The target is a DUF1659 domain-containing protein from Selenomonas ruminantium AB3002.

Target sequence: MAAVANGSTTELKLMVENGIGKSGQPLYATRSISGISPALTDDDAYDIGKDLASLQSHTLGSVKRINAYTLIEA

Starting nanobody, numbered sequentially along the chain: QVQLVESGGGLVQAGGSLRLSCAASGNIYSILGVGWYRQTPGSQRELVATILREDGKYAGNTNYVDSVKGRFTISGDNAKNTVYLQMSSLKPEDTAVYYCNLRGFSGSSGSYYNYWGQGTQVTVSS

In silico complex, binder last:
């Protein structure tokens, strides 16, 4: 029995610097961005994450790319 | 193609209020973020306010230029693909053409877009 992928979605989790704590240290937050095209290269996905962080005047620390798809019997 | 239609501009006296709207339509796969920018003749276009669409909704991830904080509020309506700029306590220095900017993906192409509207004039008289 063989399985194949059927359909996919892509989400980005952006870790960004978001404000200054009581002691002056950077605070970090995660932004969950759905609706990313599954066809993107990882390079393009990172560049989009950086672009979106800049809209919020945030420094991008990292990007987690999450792809989800359903396996069905071939 | 994606189209942006701005509305709500006009002439208002100092201290007054306006609400700008930016409605997106067309072959939209997803909207990731929206911004309002403004420009006066001879100047670069200035960021005014931005909002990210997190987990498919406008959840208050906003940014404002310092000169409008406390006076302007950006918000969004997921059901209508529309973003608003509520402008209060308007000053003559707020006079500009206001542009809506959308970042997202078009329909089946998968292309990342940075779309601009045609602008709406806001004029604040003293």
């Amino acid at each position: 029995m063989a399985a194949v992928a059927n359909g996919s979605t892509t989400e980005l989790k952006l870790m960004v610097e978001n404000g200054i704590g009581k002691s002056g240290q950077p605070l970090y937050a995660t932004r969950s961005i759905s609706g990313i095209s599954p066809a993107l290269t990882d390079d393009d996905a990172y560049d989009i994450g950086k672009d979106l962080a800049s809209l919020q005047s945030h420094t991008l620390g990292s990007v987690k790319r999450i792809n989800a798809y359903t396996l069905i019997e071939a | 193609q994606v189209q942006l239609v701005e509305s709500g501009g006009g002439l208002v006296q100092a201290g007054g209020s306006l609400r700008l709207s930016c409605a997106a339509s067309g072959n939209i796969y997803s909207i990731l973020g929206v911004g309002w920018y403004r420009q006066t003749p001879g100047s670069q276009r200035e960021l005014v306010a931005t909002i990210l669409r997190e987990d498919g909704k406008y959840a208050g991830n906003t940014n404002y230029v310092d000169s409008v904080k406390g006076r302007f509020t950006i918000s969004g309506d997921n059901a209508k693909n529309t973003v608003y700029l509520q402008m209060s306590s308007l000053k003559p220095e707020d006079t500009a053409v206001y542009y809506c900017n959308l970042r997202g993906f078009s329909g089946s192409s998968g292309s990342y877009y940075n779309y601009w509207g045609q602008g709406t004039q806001v004029t604040v008289s003293s």

All structures and binding effects described here are computed estimates, and none has been tested by experiment.

## Variant 1: Y29L

Should we expect Y29L, in the binder's CDR1, to leave binding intact or change it?

Result: It is predicted to change for the worse. Y29 rests against target G35, while leucine finds no steady partner. A broad ring probably covers the exposed glycine backbone better. The starting design remains the template, our best design so far.

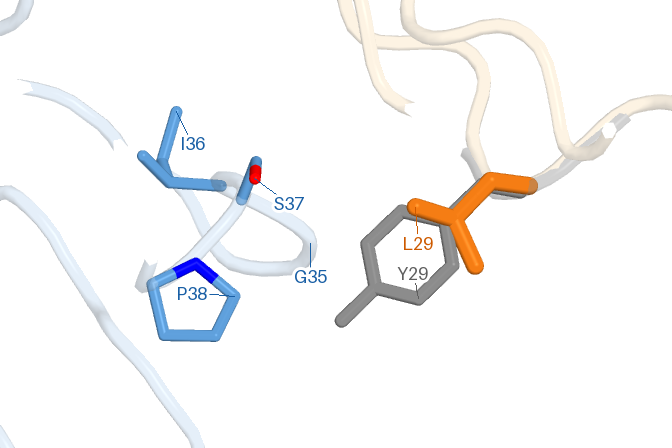
Y29L near target G35, I36, S37 and P38, with the old side chain gray, the new one orange and target residues blue. These views use one predicted model apiece and draw its polar contacts as dashes; the text follows the consensus of the predictions, so the two can differ.

## Variant 2: T50S, S108R

Do T50S in CDR2 and S108R in CDR3 make this binder stickier?

Result: Yes, it is predicted to be stickier. S50 keeps threonine's hydroxyl and its hydrogen bonds to target L55 and Q56. Where S108 has no steady contact, the long arginine hydrogen-bonds to target S8 and lies against P38, while its backbone bonds to S37. That reach plausibly outweighs some lost framework hydrogen bonds, though neither mutation is tested alone here. Both enter the template.

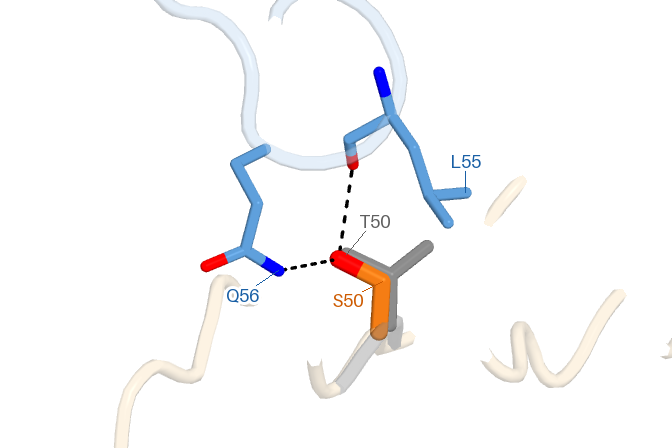
T50S beside target L55 and Q56.

## Variant 3: L32T, L52V

Can you tell me whether L32T in CDR1 and L52V in CDR2 improve affinity?

Result: No, predicted affinity drops. Binder L32 touches target I33, I36 and L52, and threonine loses I36. At binder position 52, valine keeps target Q56 but loses R31 and L52. The shorter side chains seem to underfill a largely hydrophobic surface, and the template stays.

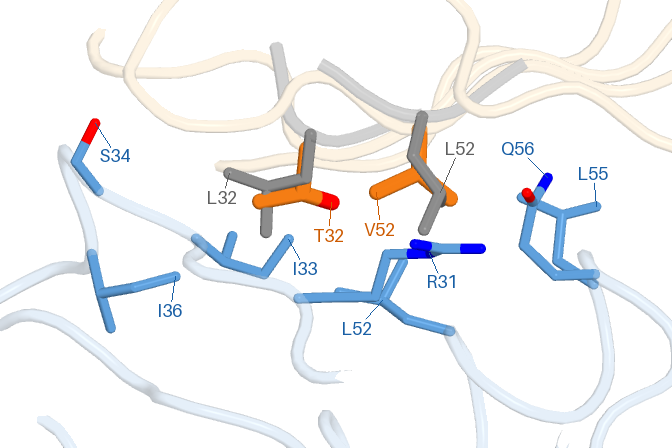
L32T and L52V among target R31, I33, I36, L52 and Q56.

## Variant 4: Y29E, E54L

What do you predict for complex formation with Y29E and the CDR2 mutation E54L?

Result: Complex formation is predicted to be disfavored. E29 loses tyrosine's contact with target G35, and neighboring binder S30 lets go too. L54 cannot make glutamate's hydrogen bond to the target S32 backbone and only grazes that strand. Either loss could matter, and neither mutation is kept.

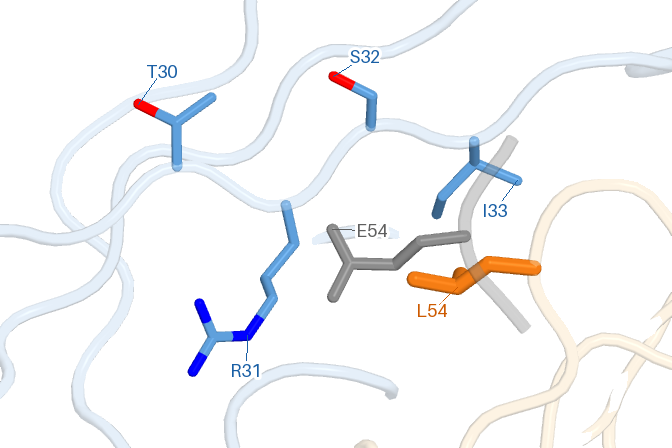
E54L beside target T30, R31, S32 and I33.

## Variant 5: L32I, S50T, D55K, Y112G

How does a variant with L32I, S50T, D55K and Y112G stack up against the template?

Result: Far behind in predicted binding, so it is set aside. No reliable bound arrangement emerges, leaving the new contacts unknown. Glycine removes the CDR3 ring that meets target I48 and D51, and lysine reverses a charge near target E11, but we cannot separate the four effects.

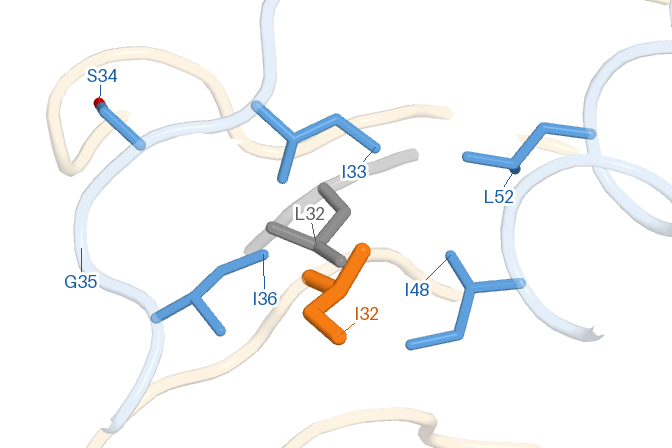
L32I near target I33, I36, I48 and L52.

## Variant 6: L52M, F105P, S109D, Y112W

Should we expect L52M, F105P, S109D and Y112W to preserve binding or alter it?

Result: Predicted binding is much worse, and the binder cannot be placed with confidence. In the template, which stays, F105 of CDR3 nestles among target I36, S37, L40 and I48. Proline removes that ring and constrains the loop, making it one plausible cause among four.

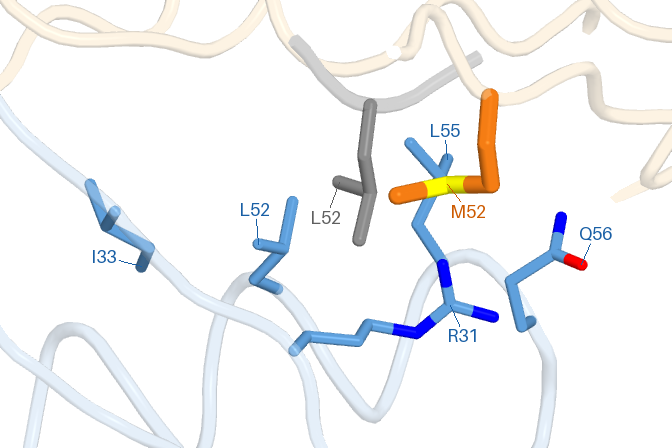
L52M near target R31, I33, L52, L55 and Q56.

## Variant 7: Y112S

Does Y112S alone make the binder stickier?

Result: Yes, the prediction is stickier. Serine gives up tyrosine's contact with target I48 and its hydrogen bond to D51. Elsewhere, the backbones of binder N61 and T62 gain bonds to target Q56, and binder G110 gains one to target S37, while some other contacts fade. A small resettling may compensate, but the contacts do not clearly explain the gain. Y112S joins the template.

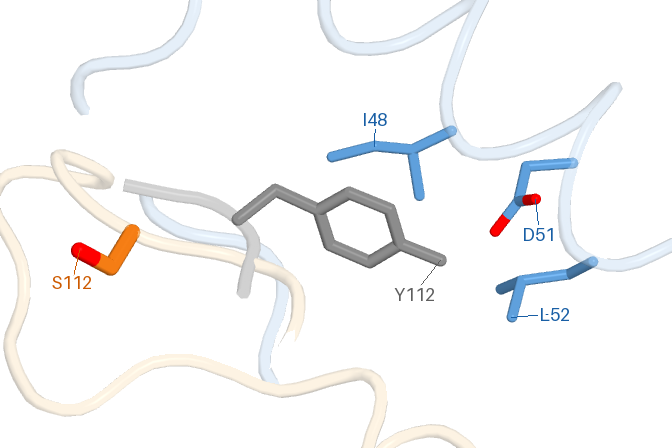
Y112S beside target I48, D51 and L52.

## Variant 8: R108K

Could you tell me whether R108K improves affinity?

Result: No, predicted affinity drops sharply. Lysine retains the backbone bond to target S37 but loses S8 and P38. The binder shifts, and its Y29 and S30 leave target G35. Since both residues are positive, arginine's reach and branched hydrogen-bonding tip probably matter beyond charge alone. R108 stays.

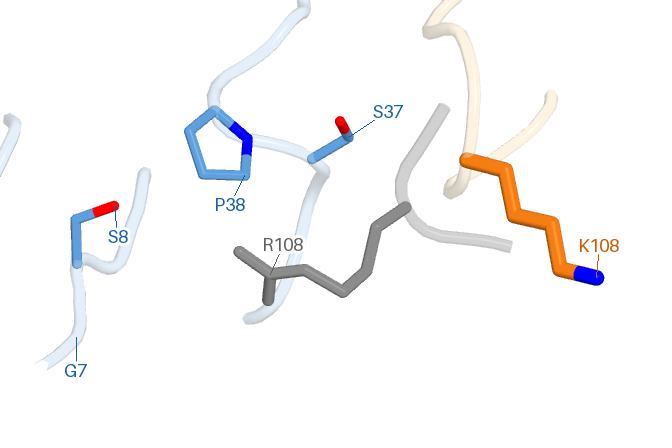
R108K near target G7, S8, S37 and P38.

## Variant 9: D55G, R103S

What happens to complex formation with D55G in CDR2 and R103S in CDR3?

Result: It is predicted to be strongly disfavored. G55 loses the backbone pairing with target S32, perhaps because glycine loosens the loop. S103 still touches target L55 but loses L52 and arginine's salt bridge to D51 on the same helix. The binder moves, and both mutations are dropped.

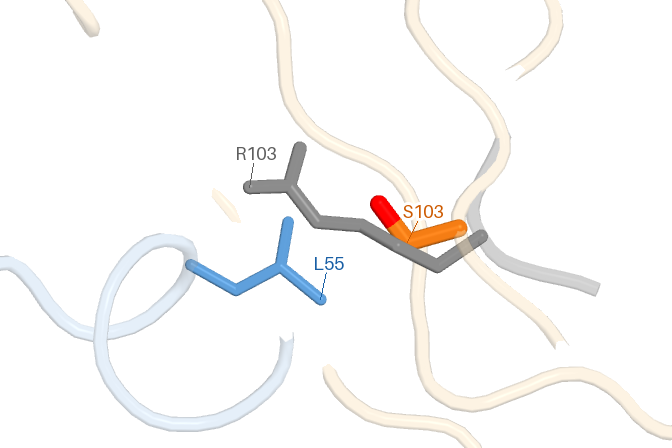
R103S beside target L55, with the old binder laid onto the new pose.

## Variant 10: S50R, F105V

How does S50R with F105V compare with the template?

Result: It falls far behind in modeled binding, with no dependable placement on the target. Arginine may crowd the spot where little S50 bonds to target L55 and Q56, while valine offers less surface than F105 to target I36, L40 and I48. The template is unchanged.

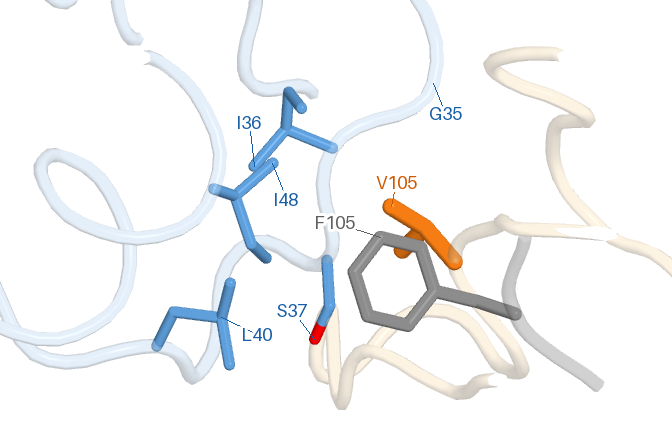
F105V near target I36, L40 and I48, with the variant laid onto the earlier design's pose.

## Variant 11: E54Q, R108S

Will E54Q and R108S leave binding intact, or change it?

Result: They change predicted binding greatly for the worse. Q54 touches target R31 just as E54 does, but S108 loses target S8 and P38, and the binder shifts. The resemblance to R108K points toward the missing arginine, although E54Q may contribute. Neither is carried forward.

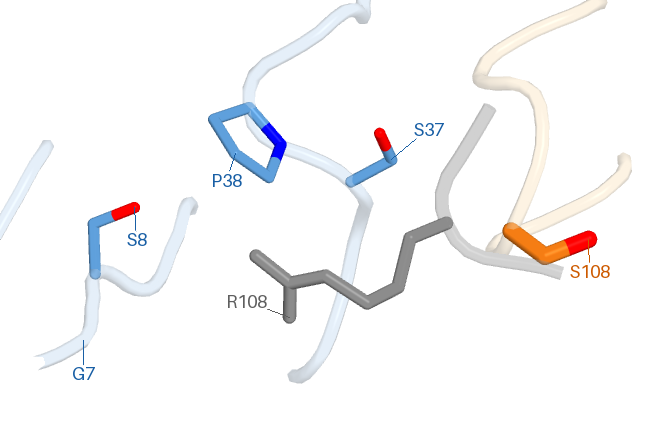
R108S near target G7, S8, S37 and P38.

## Variant 12: L32Q, S50T, R108K, S109D

Do L32Q, S50T, R108K and S109D make the binder stickier?

Result: No, it is predicted to be far less sticky, and no trustworthy complex emerges. R108K is already costly alone. Glutamine also brings a polar amide to where binder L32 meets hydrophobic target I33, I36 and L52, which may add to the cost. We keep the template.

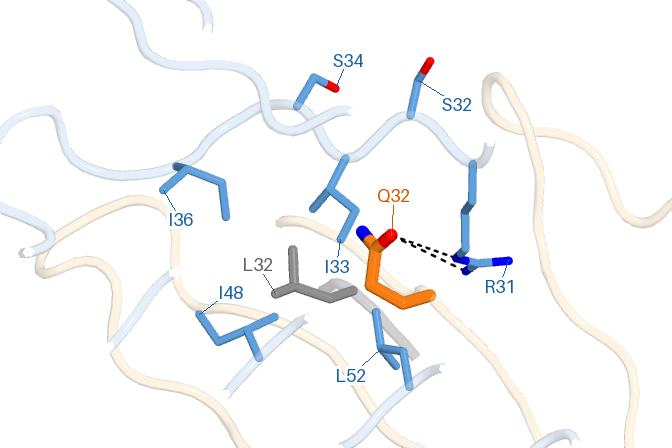
L32Q among target I33, I36, I48 and L52.

## Variant 13: S30G, S109Y

Would you say that S30G and S109Y improve affinity?

Result: No, computed affinity falls steeply. Glycine lacks the hydroxyl that ties binder S30 to the target G35 backbone, while position 109 only skims the target before and after. The binder shifts, and its L32 loses target I33 and I36. This suggests that S30 helps position CDR1, though the bulky tyrosine could also interfere. Both mutations are discarded.

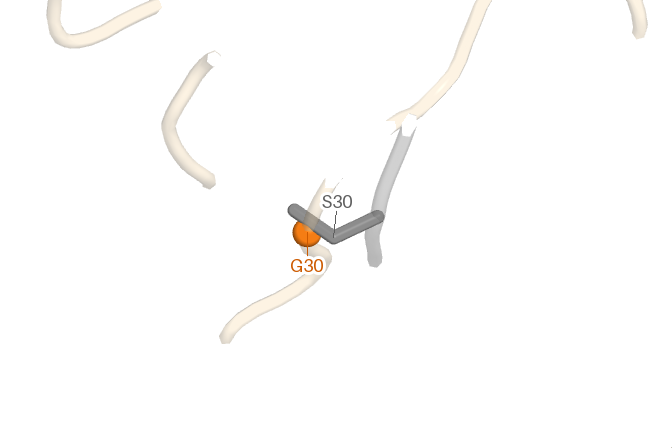
S30G, with the old binder laid onto the new pose and no target residue close enough to draw.

## Variant 14: G33A, E54A, S112Y, Y113E

What is your prediction for complex formation with G33A, E54A, S112Y and Y113E?

Result: Complex formation is predicted to be favored. In the template, binder Y113 lies against target I48 and hydrogen-bonds to D51. The restored Y112 takes over both roles, and E113 has no steady partner. A33 brings a methyl group just within reach of target L52 and L55, while A54 gives up target R31 and only brushes S32 and I33.

One tyrosine thus replaces another at the helix, so the contacts offer no clear source for the gain. All four mutations enter the template together.

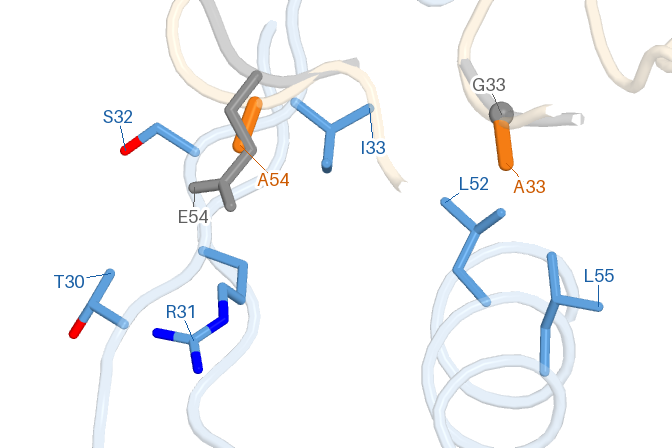
E54A and G33A near target R31, S32, I33, L52 and L55.

## Variant 15: A33E, A54S, G56R, R103K

Where does a variant with A33E, A54S, G56R and R103K stand against the template?

Result: Far behind in predicted binding, with its placement too uncertain to read contacts. Glutamate may force a charge against target L52 and L55, and lysine may not reproduce arginine's salt-bridge geometry at target D51. These remain guesses, and the template holds.

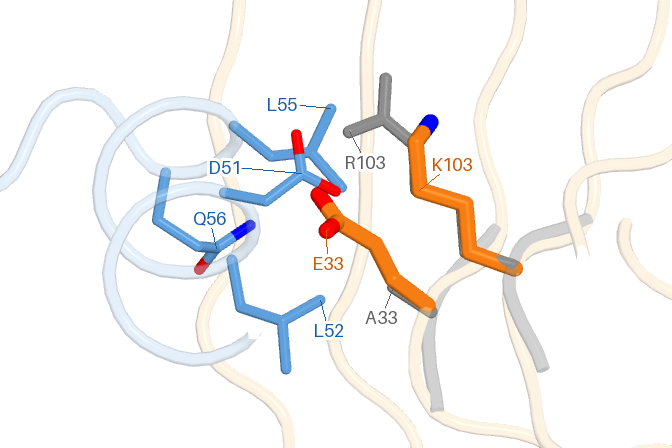
R103K and A33E near target D51, L52, L55 and Q56, with the variant laid onto the earlier design's pose.

## Variant 16: A33G, R53K

Should we expect A33G and R53K to leave binding as it is, or change it?

Result: Modeled binding changes for the worse. Before and after, binder position 33 makes only glancing contact with target L52 and L55, as position 53 does with target S32 and I33. Elsewhere contacts are both gained and lost, so they do not explain the decline. A33 and R53 stay.

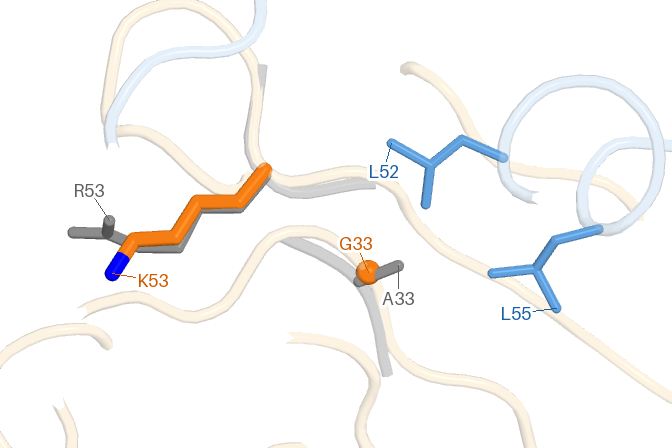
R53K and A33G, with target L52 and L55.

## Variant 17: L32T, F105V

Does pairing L32T with F105V make the binder stickier?

Result: No, it is expected to be much less sticky. T32 again loses target I36, and V105 keeps target I36 and L40 but loses S37 and I48. Shrinking both side chains probably leaves their shared hydrophobic patch poorly filled. Neither mutation is adopted.

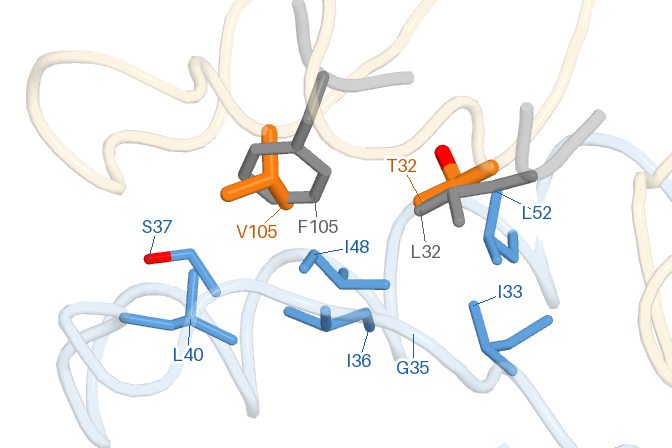
F105V and L32T among target I33, I36, L40, I48 and L52.

## Variant 18: F105T

Can you tell me whether F105T improves affinity?

Result: No, predicted affinity drops. Phenylalanine's contacts with target I36, S37, L40 and I48 give way to a faint touch on G35. Binder S30 and R108 also lose hydrogen bonds to the target backbone. This single mutation suggests that the ring both fills the patch and steadies nearby contacts, and F105 stays.

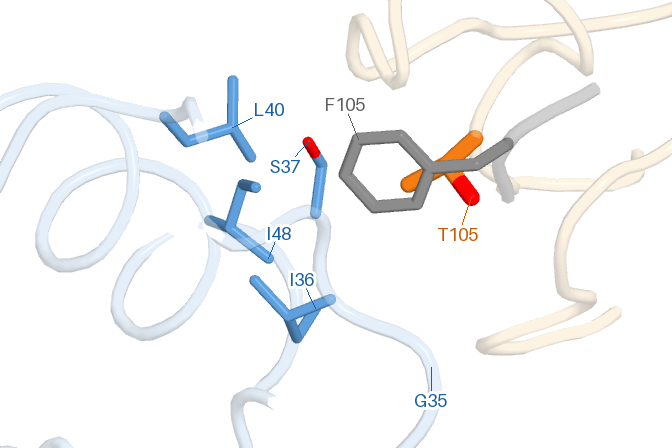
F105T near target G35, I36, S37, L40 and I48.

## What the target wants

The best design is variant 14, whose predicted binding is far better than the start's and whose interface is modeled with confidence. It carries G33A, T50S, E54A, S108R and Y113E.

Final sequence: QVQLVESGGGLVQAGGSLRLSCAASGNIYSILAVGWYRQTPGSQRELVASILRADGKYAGNTNYVDSVKGRFTISGDNAKNTVYLQMSSLKPEDTAVYYCNLRGFSGRSGSYENYWGQGTQVTVSS

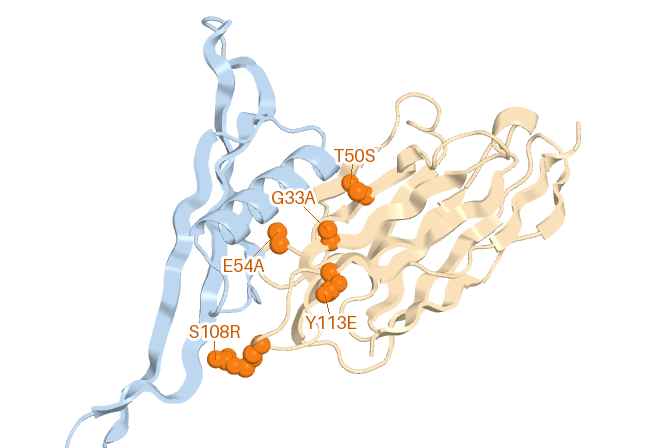
The final complex, with the target pale blue, the binder pale orange and side chains that differ from the start as orange spheres.

The predictions favor a well-filled hydrophobic center: leucines at binder positions 32 and 52 against target I33 and L52, and phenylalanine at 105 against target I36, L40 and I48.

Around it, they favor arginine at binder 108 to hydrogen-bond with target S8, and at 103 to pair with target D51. Binder Y29 and S30 supply a ring and a hydroxyl for target G35, small polar S50 and framework N63 engage target L55 and Q56, and the binder D55 backbone pairs with target S32. A tyrosine facing target I48 and D51 can come from binder 112 or 113.

Single mutations give the clearest warnings, against Y29L, F105T and even the conservative R108K. With less certainty, because these mutations come in groups, the predictions also discourage shortening the central leucines, removing S30 or R103, and putting large charged side chains at binder positions 33 or 50.